The target is a Nudix hydrolase domain-containing protein from the unclassified Parcubacteria group.

Target sequence: MITHQRHFACAVICRRTREGLQALVFESVTTNPRTGRAGKIKLKFPGGMQKGLETAFETMTREVQEETGLKVTGARRVYERESPENRKIIQFGFLVEIDDCTGVLHTRGMRDGNTTLSKPTWVDVRVILRGGLIDNHHRMFLAALRDFRRC

Starting binder: FDADGFGLSPENAAKVKELVAQLDALVAYGVDSDDANEEQEEARDAMSPIRKGMIRTMKAEIADLLSKYLFQ

Predicted complex (target, then binder):
């Protein structure tokens, strides 16, 4: 085996309401362990790095369940891009309709290493578009929104 | 990036495509990524306020263009 690429996989989990389209996001704060300084609050979608020999779908599903409590039963892969900062990492994005999920959303945030995540929160997509999404999630989100109309 | 899927006019689809391309070029040398290590996060936090402002403005303009068509 000569491949060295790993992947990062995220889900844009969406629902349609009378007020519009919403997606599930976290507020994320990462603390620099050298200085103890907390960074700015950023928005991000559920997701994370590949473990073991997971497919992108398996990575996304595991991370979604850990971070949100939802079990994804169906998704469309809408995004694939090499990380601009680390070409050994491929970024995948999935569009997931809430109707293709089971389970109960977490009501509390969590800590993952130096990063604190809020509880998962439904936010209007127009607000998310203007918000502080981390840059690689912004590009993925645009891809997901383009495909939303097929839901 | 395929902006045509949003039902935008050809002019607005081209505008979104150009903004996304400019944003990709500007961000390609940024470090605002969830696969970044702690030193990359520190470098991102030191990013020029002017560059951060340009990124924010481009995201807002994309949001304005897409908002017109999200709920047709």
């Amino acid at each position: 085996m000569i491949t060295h690429q790993r992947h990062f996989a995220c889900a844009v989990i969406c629902r349609r309401t009378r007020e519009g389209l919403q997606a599930l996001v976290f507020e994320s704060v990462t603390t620099n362990p050298r200085t103890g300084r907390a960074g700015k609050i950023k928005l991000k979608f559920p997701g994370g790095m590949q473990k073991g020999l997971e497919t992108a779908f398996e990575t996304m599903t595991r991370e979604v369940q850990e971070e949100t409590g939802l079990k994804v039963t169906g998704a469309r892969r809408v995004y694939e891009r090499e990380s601009p900062e680390n070409r050994k990492i491929i970024q995948f994005g999935f569009l997931v309709e809430i109707d293709d999920c089971t389970g109960v959303l977490h009501t509390r945030g969590m800590r993952d290493g130096n990063t604190t995540l809020s509880k998962p929160t439904w936010v209007d997509v127009r607000v998310i578009l203007r918000g502080g999404l981390i840059d690689n999630h912004h590009r993925m989100f645009l891809a997901a929104l383009r495909d939303f109309r097929r839901c | 990036f395929d902006a045509d899927g949003f039902g935008l006019s050809p002019e607005n689809a081209a505008k979104v495509k150009e903004l996304v391309a400019q944003l990709d070029a500007l961000v390609a040398y940024g470090v605002d990524s969830d696969d970044a290590n702690e030193e990359q996060e520190e470098a991102r936090d030191a990013m020029s306020p002017i560059r951060k402002g340009m990124i924010r403005t481009m995201k807002a303009e994309i949001a304005d263009l897409l908002s017109k068509y999200l709920f047709q």

All structures and binding effects here were computed and are not experimental findings.

## Mutant 1: F6H and K59P

Predicted binding by the F6H/K59P mutant fell far behind the starting template's, with no reliable pose. The binder's Phe6 had rested on the target's Leu145 and Arg146, while Lys59 had salt-bridged the target's Asp135 and hydrogen-bonded to its Leu133 backbone. Histidine is more polar than phenylalanine, and proline removes the charge and disrupts helices, so either could have been responsible.

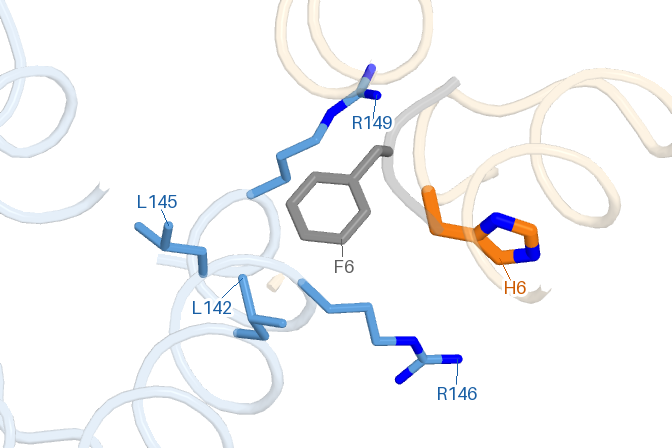
F6H laid onto the earlier pose, with the old side chain gray, the new one orange and target residues Leu142, Leu145, Arg146 and Arg149 blue. Dashes in these pictures mark polar contacts in a single prediction; the text follows the consensus of the predictions, so the two can differ.

## Mutant 2: V27S and F71L

With V27S and F71L, modelled engagement of the target intensified, and this became the template. The binder's loop residue 27 gave up a greasy contact with the target's charged Asp135. In helix 3, Leu71 kept the target's Arg126 but left Leu21, while neighbouring Leu70 gained the target's Val125. The smaller leucine may have let the helix settle, though neither swap was tested alone.

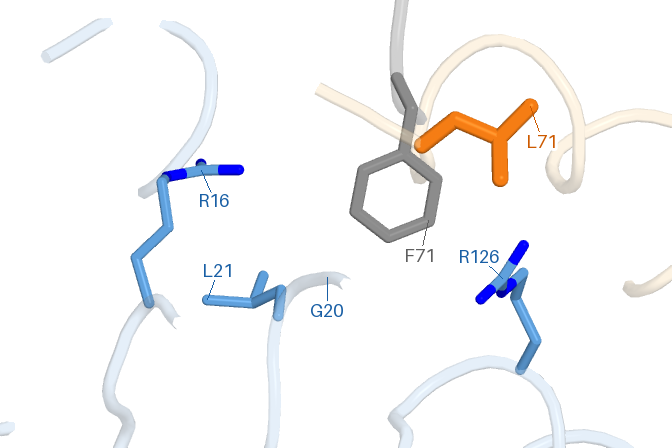
F71L with target residues Arg16, Leu21 and Arg126.

## Mutant 3: D35I

D35I made the binder stickier in the prediction and was carried forward. The binder's loop residue Asp35 had touched the target's Met49, whereas isoleucine packed against the target's Phe8, Glu85 and Ile89. It probably helped by covering a hydrophobic patch and removing a negative charge near Glu85.

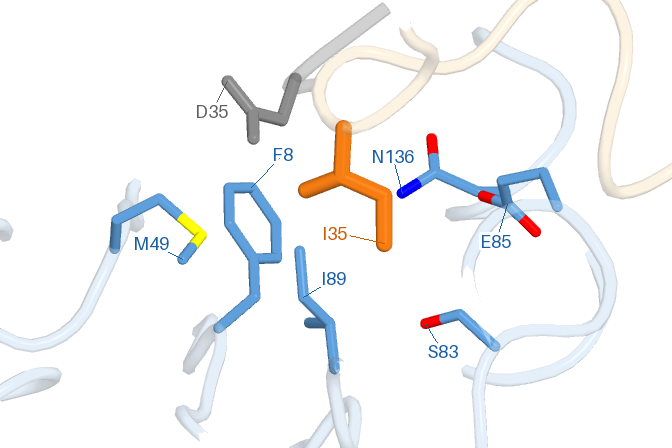
D35I with target residues Phe8, Met49, Glu85 and Ile89.

## Mutant 4: F6A and E42R

Computed binding by the F6A/E42R mutant trailed the template's badly, and no dependable pose emerged. Alanine could hardly cover the target's Leu142, Leu145 and Arg146 as Phe6 had. Meanwhile, arginine put a like charge where the binder's Glu42 had paired with the target's Arg34.

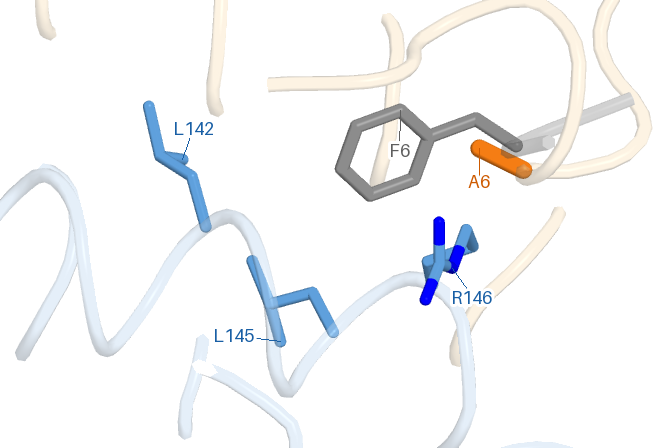
F6A with target residues Leu142, Leu145 and Arg146.

## Mutant 5: A63W and L66N

Predicted engagement waned sharply with A63W and L66N, leaving no trustworthy pose. In helix 3, the binder's Ala63 had sat against the target's Leu129 and Arg130, and Leu66 had grazed Leu129 and Leu142. Tryptophan may have been too bulky, or asparagine too polar and too poor a helix former.

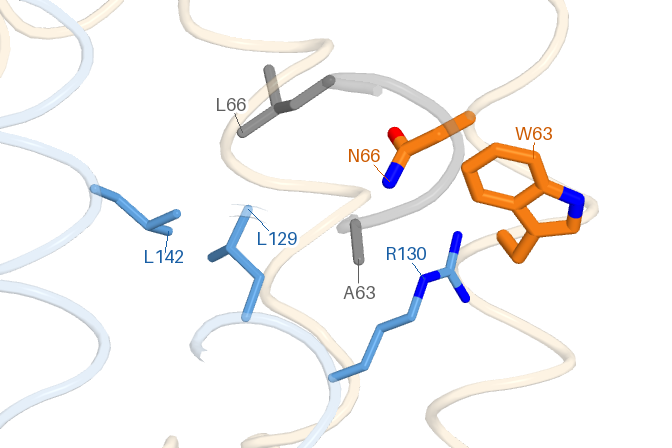
A63W and L66N laid onto the earlier pose, with target residues Leu129, Arg130 and Leu142.

## Mutant 6: D34E and E42F

D34E and E42F left the binder about as sticky as before in the model, so the template stayed. The binder's Asp34 had packed on the target's Phe8 and Ile134 and hydrogen-bonded to Asn136 and His137, but the longer glutamate kept only the salt bridge to Lys44. Phe42 lost the pairing with the target's Arg34. The contacts did not explain why these losses cost so little.

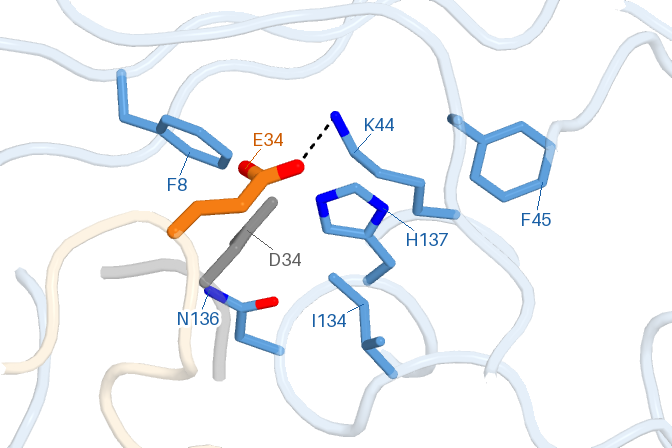
D34E with target residues Phe8, Lys44, Ile134, Asn136 and His137.

## Mutant 7: N37D

Predicted binding by the N37D mutant resembled the template's, and the swap was not kept. Neither side chain held a steady contact from this loop position. The binder's Asp32 lost its backbone bonds to the target's Asp135, apparently at little cost.

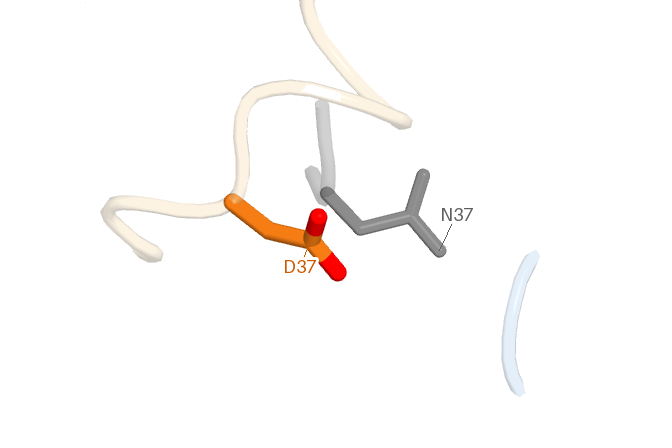
N37D, with no target residue close enough to draw.

## Mutant 8: A28M and A63E

Modelled engagement weakened with A28M and A63E. The binder's Ala28 had brushed the target's Asp135, and methionine found no lasting partner. Glu63 kept alanine's packing and added a salt bridge to the target's Arg130, but contacts slipped elsewhere, including the bond from binder Gln40 to the target's Glu85 backbone.

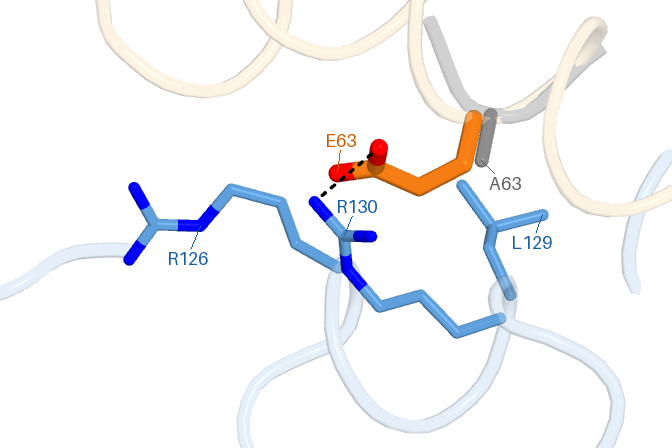
A63E with target residues Arg126, Leu129 and Arg130.

## Mutant 9: F6M and D45E

F6M and D45E gave a binder predicted to be stickier, and it became the template. Met6 left the target's Leu142 but still covered Leu145 and Arg146. In helix 2, Glu45 reached the target's Asn32, where the shorter aspartate had held nothing. The binder's Tyr29 and Gly30 also gained contacts with the target's Asp135, and Tyr29 bonded to the Arg139 backbone. Either swap could have driven the gain.

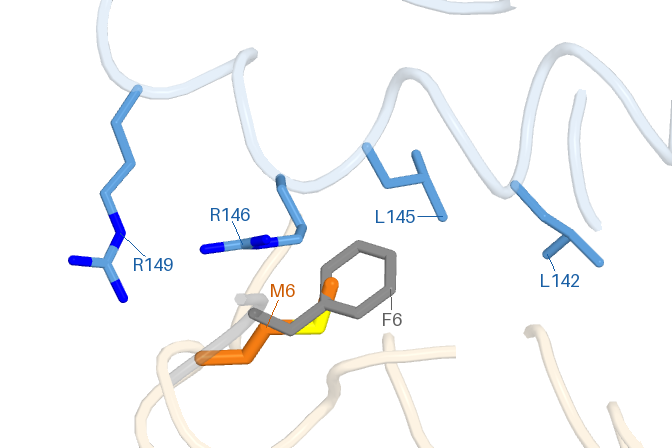
F6M with target residues Leu142, Leu145, Arg146 and Arg149.

## Mutant 10: D2S and Y69F

Computed binding by the D2S/Y69F mutant dropped far below the template's, without a credible pose. The binder's Tyr69 had packed on the target's Arg149 and hydrogen-bonded to its Leu145 backbone, a bond that phenylalanine's side chain cannot make. Asp2 had only skimmed the target's Arg146, though its charge may have mattered too.

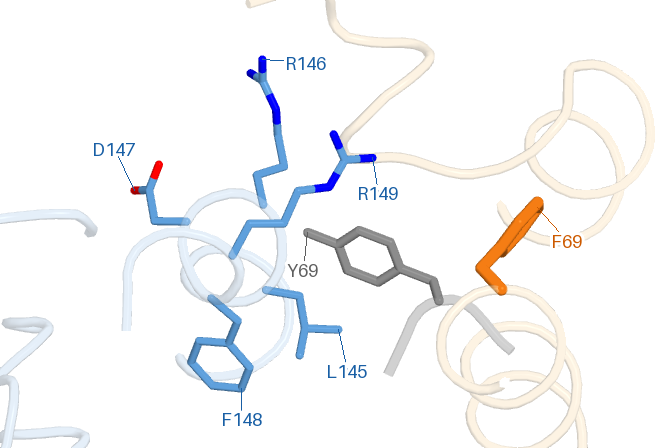
Y69F laid onto the earlier pose, with target residues Leu145, Arg146 and Arg149.

## Mutant 11: G5Q and Y29N

Predicted engagement fell steeply with G5Q and Y29N. Gln5 gained a hydrogen bond to the target's Arg146, but Asn29 kept none of tyrosine's contacts with the target's Asp135, His138 and Arg139. The binder's Gly30 and Asp32 also lost backbone bonds to Asp135, suggesting that the ring had braced this loop.

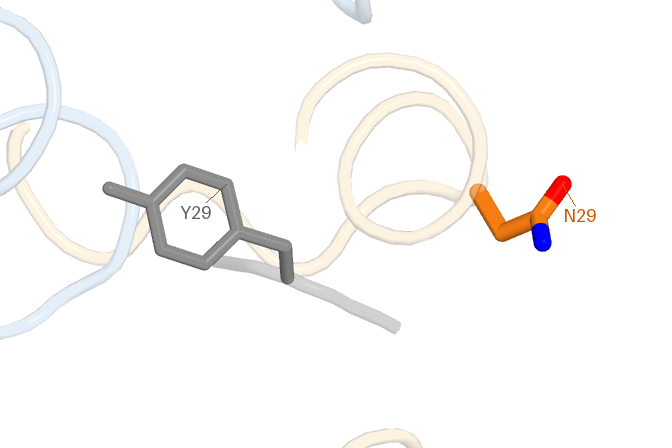
Y29N, with the old binder laid onto the new pose and no target residue close enough to draw.

## Mutant 12: I35E

I35E made the binder much less sticky in the model. Isoleucine had nestled among the target's Phe8, Ser83, Glu85 and Ile89, whereas glutamate held no steady contact and the pose shifted. Like the original aspartate, it was probably a poor match for a greasy patch with an acidic edge.

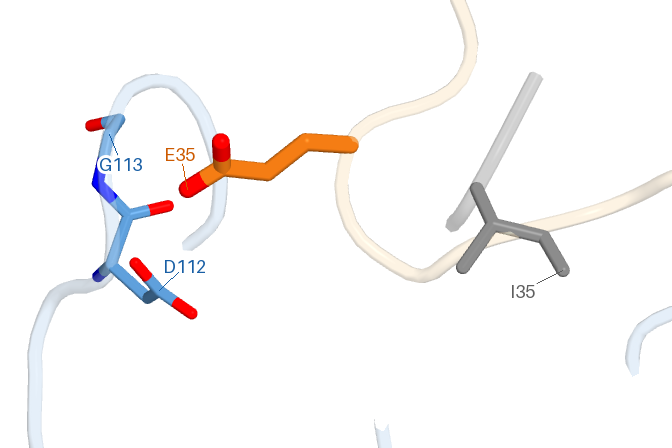
I35E, with the old binder laid onto the new pose and target residues Asp112 and Gly113.

## Mutant 13: S67T and Q72K

Predicted binding by the S67T/Q72K mutant trailed the template's. Thr67 pressed more closely than serine on the target's Arg126 and hydrogen-bonded to Arg130. However, the binder's terminal residue lost its backbone bond to the target's Arg16, perhaps through charge repulsion, and the binder's Tyr29 and Gly30 each lost a hydrogen bond.

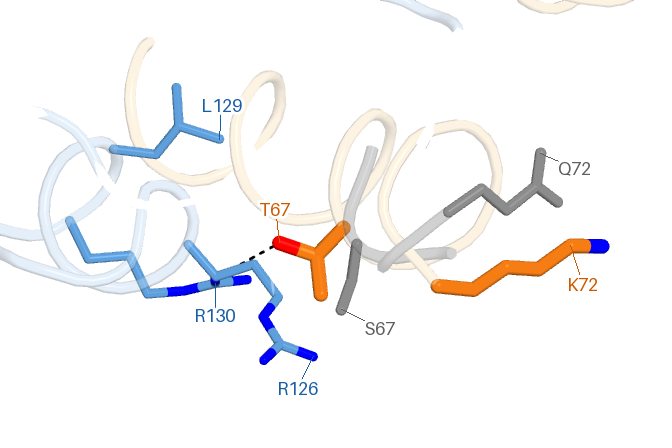
S67T and Q72K with target residues Arg126, Leu129 and Arg130.

## Mutant 14: A63Y and L71F

Modelled engagement waned greatly with A63Y and L71F. Both rings added packing, Tyr63 on the target's Arg126 and Phe71 on its Val125 and Leu145. Yet the binder's Tyr29 lost contacts with the target's Asp135, His138 and Arg139. Extra bulk on helix 3 may have levered that loop away.

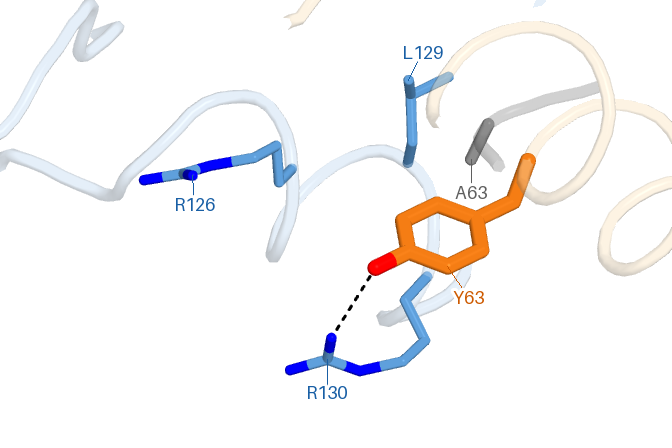
A63Y with target residues Arg126, Leu129 and Arg130.

## Mutant 15: S67D and Y69E

S67D and Y69E left the binder less sticky in the prediction. Asp67 formed a salt bridge with the target's Arg130, but Glu69 lost tyrosine's hold on the target's Leu145 and Arg149. The new charge pair apparently did not make up for the missing ring and weakened loop contacts.

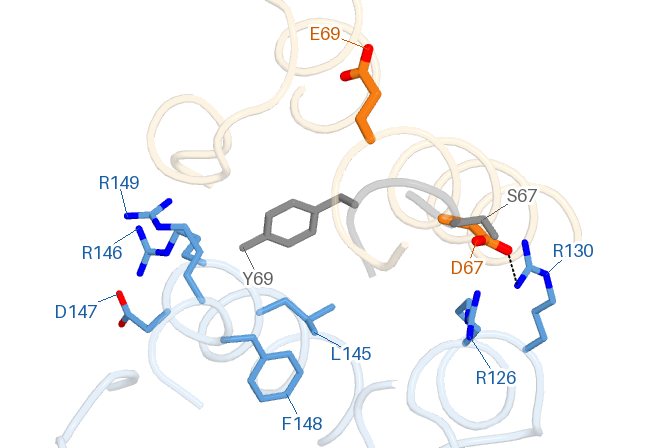
Y69E and S67D with target residues Arg126, Arg130, Leu145 and Arg149.

## Mutant 16: K59S and Y69W

Computed binding by the K59S/Y69W mutant lagged far behind the template's, and the pose was unresolved. Serine lacked the reach and charge with which Lys59 had held the target's Leu133, Asp135 and His138. Tryptophan kept an aromatic ring near the target's Leu145 but was bulkier than tyrosine and had no hydroxyl.

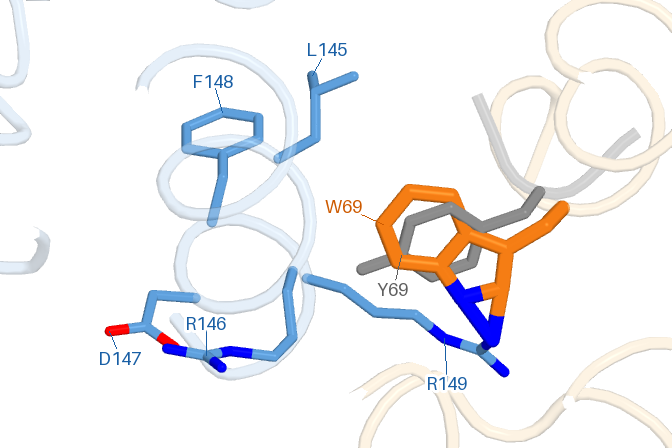
Y69W with target residues Leu145, Arg146 and Arg149.

## Mutant 17: K59L and D64F

Predicted engagement collapsed with K59L and D64F, again with no reliable pose. The binder's Lys59 had paired with the target's Asp135, and its Asp64 with the target's Arg130. Hydrophobic replacements could sustain neither salt bridge, which probably explained the loss.

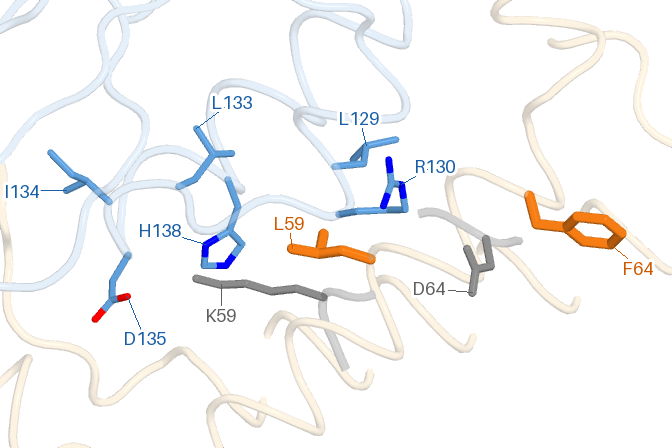
K59L and D64F with target residues Arg130, Leu133, Asp135 and His138.

## What the target wants

The best design was mutant 9, which carried F6M, V27S, D35I, D45E and F71L and was predicted to bind far better than the starting binder.

Final binder: FDADGMGLSPENAAKVKELVAQLDALSAYGVDSDIANEEQEEAREAMSPIRKGMIRTMKAEIADLLSKYLLQ

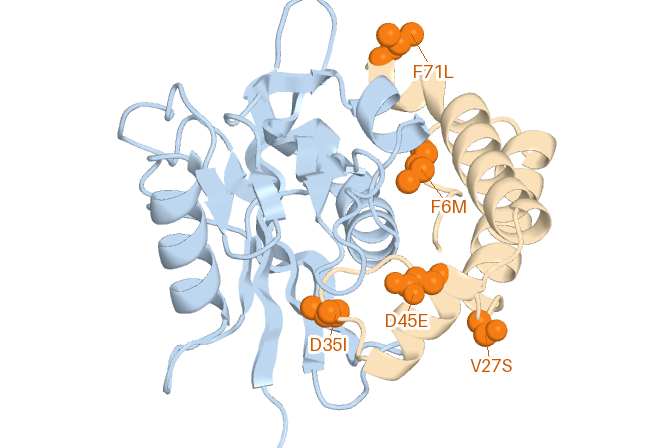
The final complex, with the target pale blue, the binder pale orange and side chains that differ from the start as orange spheres.

The predictions most clearly favored a hydrophobic side chain at binder position 35, against the target's Phe8 and Ile89. Isoleucine beat both acidic residues in single swaps.

The other preferences rested on paired swaps and were less certain. The models favored a sizeable nonpolar residue at binder position 6 over the target's Leu145, tyrosine at 29 beside its Asp135, His138 and Arg139, and tyrosine at 69 by its Leu145 and Arg149. On helix 3 they favored Lys59 opposite the target's Asp135, a small Ala63 against its Leu129, Asp64 opposite its Arg130, and leucine at 71. The binder's Asp34 was well connected, but a mutant with glutamate there held its ground, and position 37 accepted aspartate.

The predictions argued against acid at 35, bulk at 63, and removing Lys59 or either tyrosine. Extra bonds to the target's Arg130 never came with a predicted gain, so a new contact was best weighed against what the rest of the binder lost.